Side-chain edits in a minibinder designed against a halobacterial output domain

The surface covered by the binder was the face of a β-sheet in the target, a Halobacterial output domain-containing protein, together with adjoining loops. It mixed nonpolar leucine and cysteine side chains with threonines, glutamines and other polar residues. The binder was a 73-residue miniprotein that met this face with its own strands. All structures and binding effects described here were computed predictions, and none was measured.

Target sequence: MSSAVDSAADRPTHHLHHDWSGEEWASDRIVQAIAEYENEHLEDLPPLSNSINPEAIDSAFESTDGSAGKAGCITFSYYGYTVLVQSTGQILIKKN

Starting binder sequence: SPADVKVIRFSAGDYRAWIITARTEEDLERARDEVREEVREEIRRSGRPATVYENVNYKADGTIQGVIILRFN

Predicted complex (target, then binder):
Amino acid sequence: MSSAVDSAADRPTHHLHHDWSGEEWASDRIVQAIAEYENEHLEDLPPLSNSINPEAIDSAFESTDGSAGKAGCITFSYYGYTVLVQSTGQILIKKN
Amino acid sequence: SPADVKVIRFSAGDYRAWIITARTEEDLERARDEVREEVREEIRRSGRPATVYENVNYKADGTIQGVIILRFN
Repeated sequence: MSSAVDSAADRPTHHLHHDWSGEEWASDRIVQAIAEYENEHLEDLPPLSNSINPEAIDSAFESTDGSAGKAGCITFSYYGYTVLVQSTGQILIKKN
Repeated sequence: SPADVKVIRFSAGDYRAWIITARTEEDLERARDEVREEVREEIRRSGRPATVYENVNYKADGTIQGVIILRFN
């Protein structure tokens, strides 16, 4: 019997889709998601600013003239997670 | 040195991503070539059209980070 389909070598990737024009900040959604993955309260997590300036995430791809935003991505580590934020609004989060 | 190269792989829905960390541009480029082979295999295996995005970041700690993102259309 093979169980290779559930290899412990690859931890699950968590995926969020974020709307940059919405009312929520991507930075806040990332912290909330990680708090949920850890089953912890938000106030018990370290400030995101210890890892990355939240404005660097929330304003990185913002278009000021209404045109399509620039292609790009941001990566950082926070609370034992690796986070990838793509200009398209895709956010990938994986525990180290 | 190849021992100093680290690759983190992401897989969710239609997205695959690789974050490559290396200490030199030579090691980064070699690892990026290896990842591009993985990307080609992923696309071949799926039989689906796909878009590939690549980026390189120079980190304050002296490491160099390559990002490759594959999205199936």

In the starting model, the binder's first strand laid F10 against target T13, T82, L92, I93 and K94. On either side, binder R9 and R11's predecessor in the chain numbering, S11, made backbone hydrogen bonds to target K94 and T13, respectively. Binder I8 touched target T82, and binder A12 touched target T13 and H15. From the second strand, Y15 rested on target Q90 and I19 on target T75, while Y53 in the third covered target G72 and C73. In the fourth, Q65 hydrogen-bonded to target T75, V67 met target C73, and I69 met target L84 and Q86. Each round edited the best design so far, termed the parent sequence, and was compared with it.

In round 1, scoring R9E/S11R suggested better predicted binding to the target. These first-strand positions kept their hydrogen bonds to target K94 and T13, as expected of bonds made through the backbone. Replacing a positive charge with a negative one near target K94 may have helped, but the contacts did not explain the gain, and neither edit was isolated. Both were carried forward.

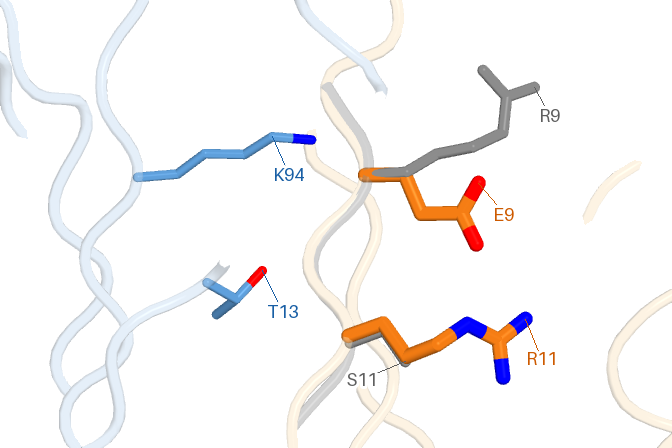
R9E/S11R beside target T13 and K94, with old side chains in gray, new ones in orange and target residues in blue. Dashes in these pictures mark polar contacts in a single prediction; the text follows the consensus of the predictions, so the two can differ.

In round 2, predicted binding strength for the F10M variant was higher than for the parent sequence. Methionine retained the ring's contacts with target T13, T82, L92 and K94, gave up I93 and reached L84, while binder I19 lost its contact with that leucine. A flexible, unbranched nonpolar chain may have followed this part of the sheet more closely than a rigid ring could. The edit was retained.

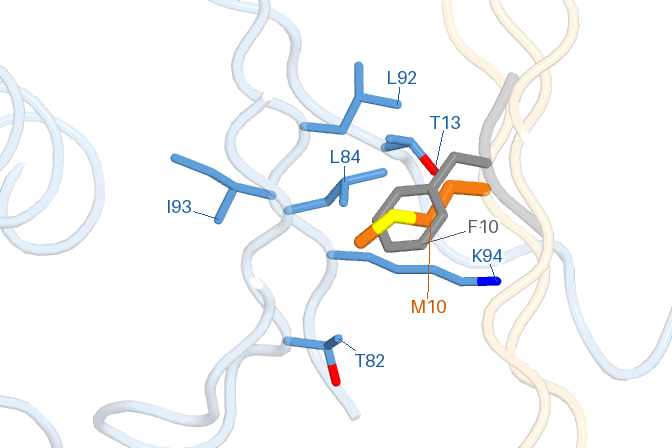
F10M among target T13, T82, L84, L92, I93 and K94.

Relative to the parent sequence, N55D/N57L in round 3 was predicted to favor complex formation. Both positions lay in the binder's third strand. D55 rested on target C73 as the asparagine had. N57 had made no lasting contact, whereas L57 settled against target C73 and T75, and nearby binder K59 gained hydrogen bonds to the backbone and side chain of target T75. Leucine plausibly suited the cysteine sulfur and threonine methyl group and steadied the strand, although this round did not separate the two edits. Both entered the parent sequence.

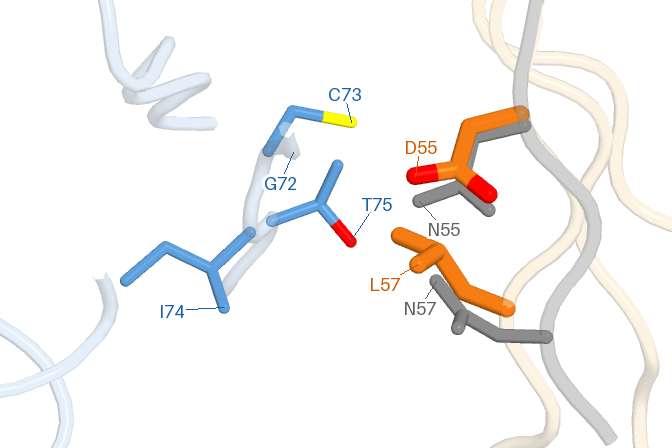
N55D/N57L beside target G72, C73, I74 and T75.

For modelled binding to the target, I19V in round 4 was harmful. This second-strand residue still touched target T75 after losing a methyl group, and binder A12 gained a contact with target H15. The contacts gave no clear cause, though the smaller side chain may have filled the space between the sheets less well. I19 was kept.

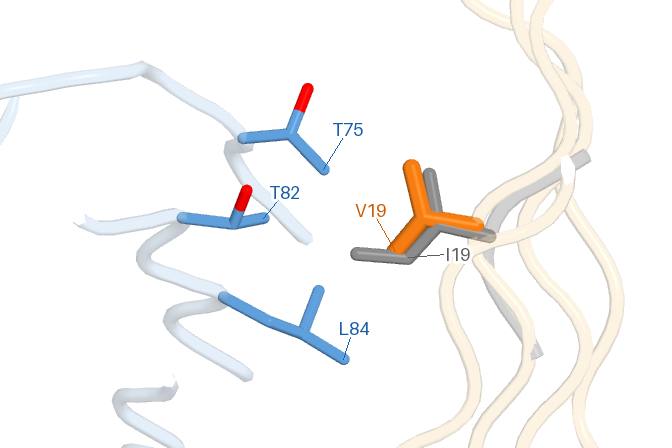
I19V with target T75, T82 and L84.

In round 5, M10F/L57N left the design a much weaker binder in the prediction. The restored phenylalanine traded target L84 for I93, and the restored asparagine lost hold of target C73 and T75. Binder D55 also lost target C73, and binder K59 no longer hydrogen-bonded to target T75. Added contacts from binder A12 to target H15 and from binder I19 to target L84 evidently did not compensate. The loss could not be divided between the reversions, but D55 appeared insufficient to maintain the third-strand contacts. The variant was discarded.

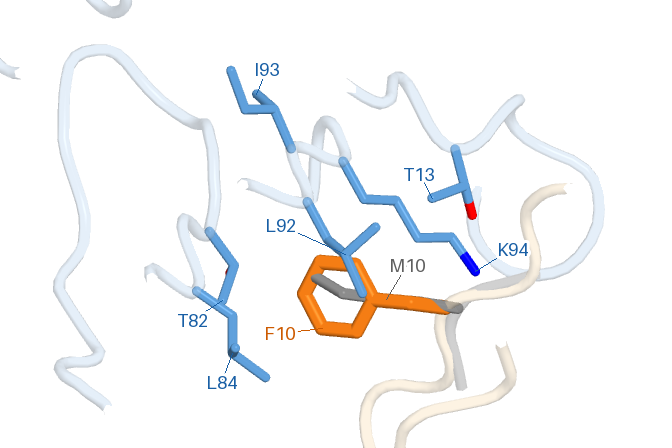
M10F among target T13, T82, L84, L92, I93 and K94.

Scoring E9T in round 6 suggested essentially unchanged predicted binding. Threonine made the same backbone hydrogen bond to target K94 as glutamate, implying that a negative charge was not required at this position. The parent sequence kept E9.

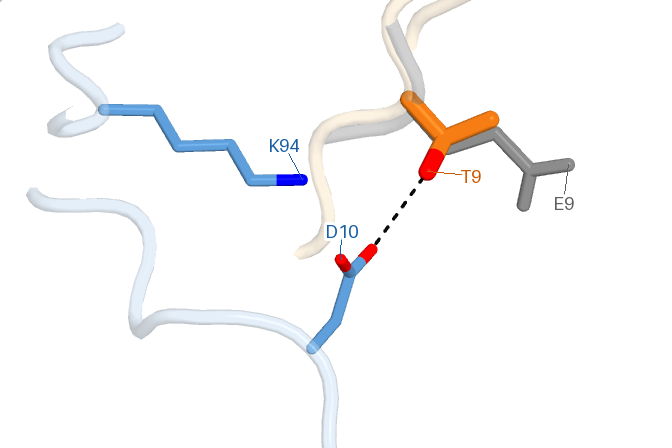
E9T near target D10 and K94.

In round 7, computed binding strength for the E9A/Y15R variant was far lower than for the parent sequence. Previously, binder E9 had bonded through the backbone to target K94, and Y15 in the second strand had lain against target H15 and Q90. The variant could not be placed reliably on the target, so its contacts were unknown. Exchanging an aromatic ring for a flexible cation might have removed useful packing, but this round alone could not assign the cause. Neither edit was adopted.

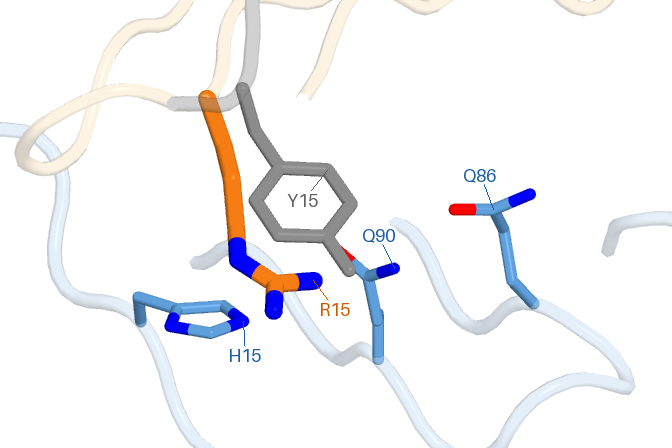
Y15R with target H15, Q86 and Q90.

Relative to the parent sequence, E9A alone in round 8 was predicted to leave complex formation about the same. The backbone hydrogen bond to target K94 persisted with alanine, as it had with threonine. This pointed to Y15R as the likely source of the preceding loss, although an effect of the combination was not excluded. E9 again stayed.

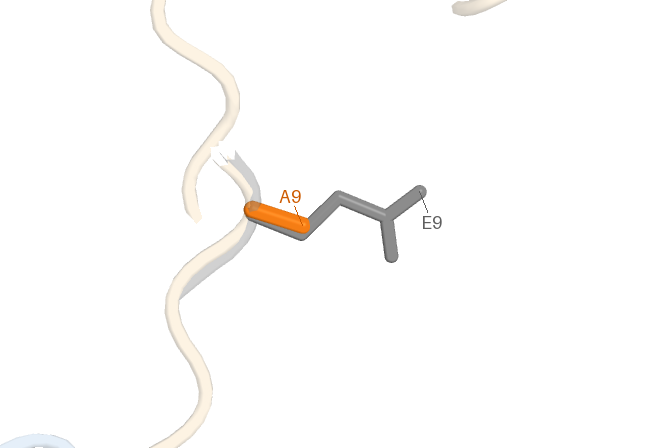
E9A, with no target residue close enough to be drawn.

For predicted binding, R32L/E38Y in round 9 was inconsequential. Both positions belonged to the binder's first helix and had no persistent contact with the target before or after editing, which probably explained why removing their charges mattered so little. The edits were not carried forward.

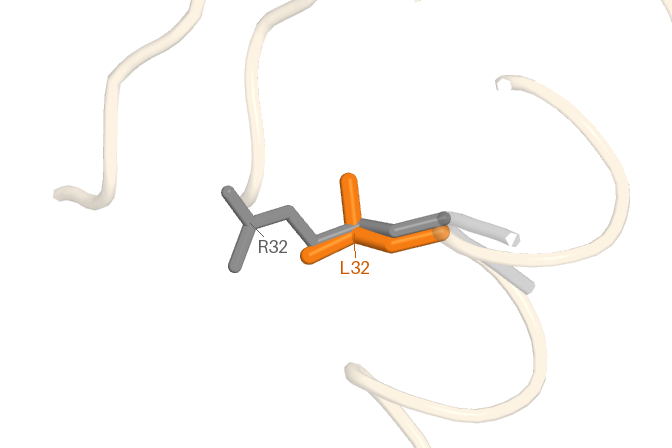
R32L, with no target residue near enough to appear.

In round 10, A17L made the design a far weaker predicted binder. The second-strand alanine had only grazed target L84 and L92. Leucine pressed against target L92, but binder M10 lost target L84, which binder I19 now touched, and binder D55 lost target C73. The larger side chain probably crowded a space already used by methionine and disturbed the fit of the sheets. A17 was retained.

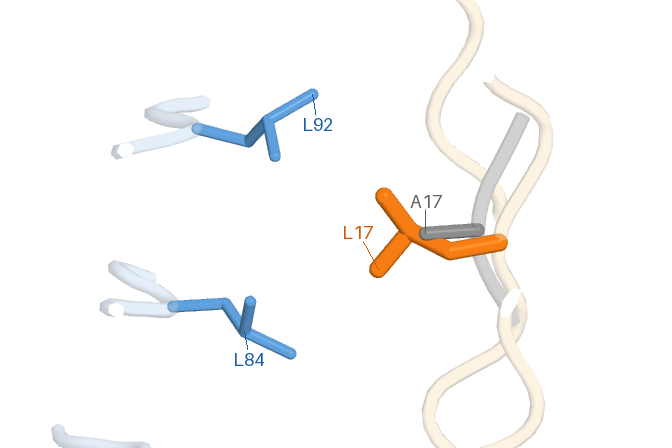
A17L facing target L84 and L92.

Scoring T24S/L57F in round 11 suggested much poorer predicted binding. Binder position 24, in a loop, made no stable target contact with either side chain. F57 kept target C73 but not T75, and the contact of binder D55 with C73 disappeared along with the hydrogen bonds from binder K59 to T75. A poor fit of the ring was the likelier cause, although L57F was not tested alone. The parent sequence stood.

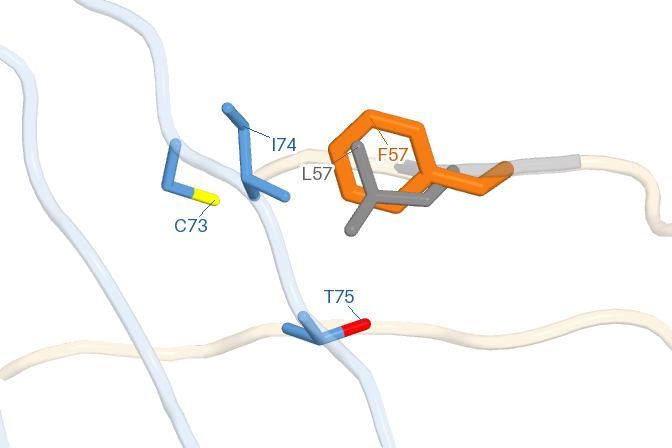
L57F beside target C73, I74 and T75.

In round 12, modelled binding strength for the L57Y variant fell far below that of the parent sequence. Tyrosine touched target C73 and hydrogen-bonded to its backbone, but lacked leucine's contact with target T75. Binder D55 lost C73, and binder K59 lost its bond to the T75 backbone. Farther away, binder M10 exchanged target L84 for I93, while binder I19 picked up L84. The new hydrogen bond apparently could not repay the disrupted packing, and the edit was dropped.

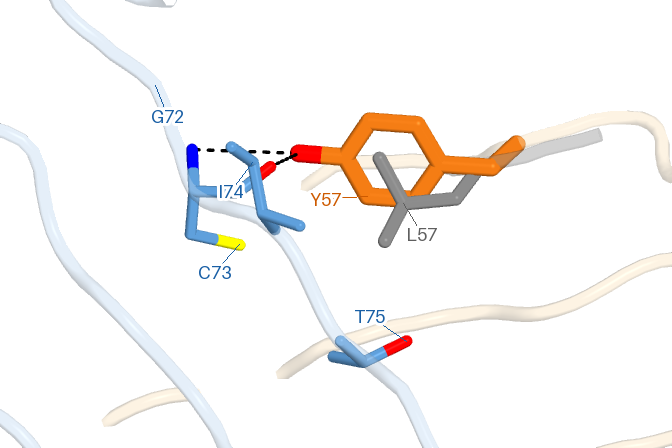
L57Y beside target G72, C73, I74 and T75.

Relative to the parent sequence, L57A in round 13 was predicted to strongly disfavor complex formation. Alanine held neither target C73 nor T75. Binder D55 lost C73, binder K59 lost its bond to the T75 side chain, and target L84 passed from binder M10 to I19. Excess bulk was therefore not the only hazard at position 57, which seemed also to need enough nonpolar reach to span the patch. L57 was kept.

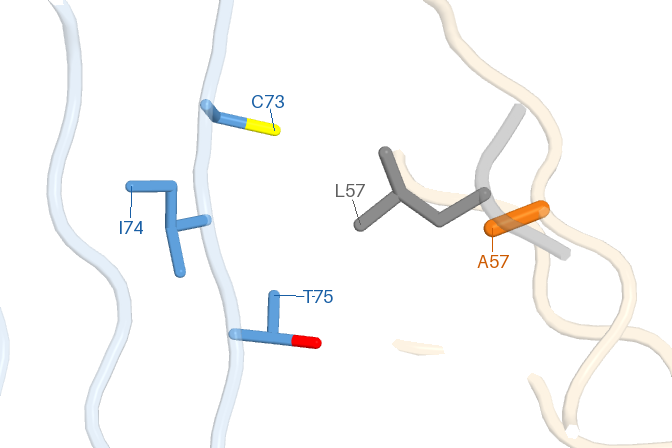
L57A opposite target C73, I74 and T75.

For computed binding, L57W/K59H in round 14 was very harmful. Tryptophan still covered target C73 and T75, but histidine did not replace the lysine's hydrogen bonds to T75. Binder Q65 also lost its bond to that threonine, and binder D55 lost target C73. In the first strand, A12 shifted from target T13 to H15, and M10 gained target I93. The bulky indole, the shorter reach of histidine, or both may have broken up the polar contacts around T75. Neither edit was retained.

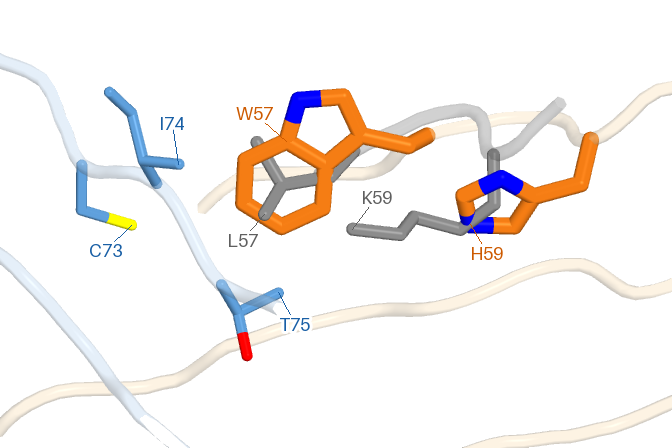
L57W/K59H with target C73, I74 and T75.

In round 15, A12V left the design about as good a binder in the prediction. Valine preserved the first-strand contact with target T13 and added one with target H15. The position seemed to have room for a slightly larger side chain without benefiting from it, and the parent sequence kept A12.

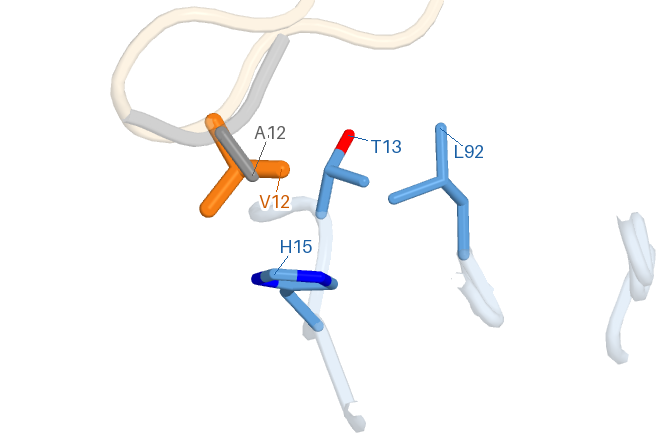
A12V near target T13, H15 and L92.

Scoring L57K in round 16 suggested poorer predicted binding. Lysine hydrogen-bonded to the backbone of target C73 but gave up leucine's packing against C73 and T75. Binder D55 lost C73 and binder K59 lost its bonds to T75, while binder I19 gained target L84. As with tyrosine, a backbone hydrogen bond appeared to be an inadequate substitute for a close nonpolar fit. The edit was not adopted.

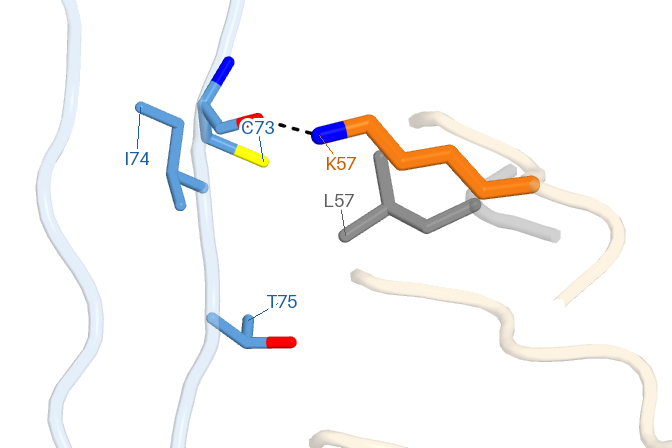
L57K beside target C73, I74 and T75.

The best design overall was the one reached in round 3, carrying R9E/F10M/S11R/N55D/N57L. It was predicted to bind far better than the starting design, and its interface was modelled with confidence.

Final binder sequence: SPADVKVIEMRAGDYRAWIITARTEEDLERARDEVREEVREEIRRSGRPATVYEDVLYKADGTIQGVIILRFN

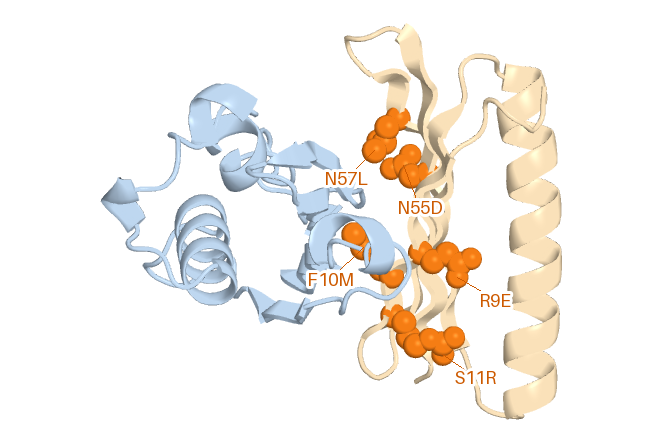
The whole final complex, with the target in pale blue, the binder in pale orange and side chains that differ from the start as orange spheres.

Taken together, the predictions favored a binder that fitted two patches of the target sheet. At target C73 and T75, they favored leucine at binder position 57, accompanied by D55 against C73 and by hydrogen bonds from K59 and Q65 to T75. Every variant that replaced this leucine with a small, polar, charged or aromatic residue fared worse and lost some of those neighboring contacts, although several carried a second edit. Around target T82, L84 and L92, the predictions preferred flexible methionine to phenylalanine at binder position 10, with a small alanine at 17. They also preferred isoleucine to valine at 19 and, less directly, supported tyrosine at 15 against target H15 and Q90.

Binder positions 9 and 11 supplied backbone hydrogen bonds, and position 9 accepted glutamate, threonine or alanine. Valine at 12 and the paired helix edits made little difference. The predictions argued against adding bulk at 17, trimming 19, probably against arginine at 15, and most consistently against giving up the medium-sized aliphatic side chain at 57, even in exchange for a new hydrogen bond.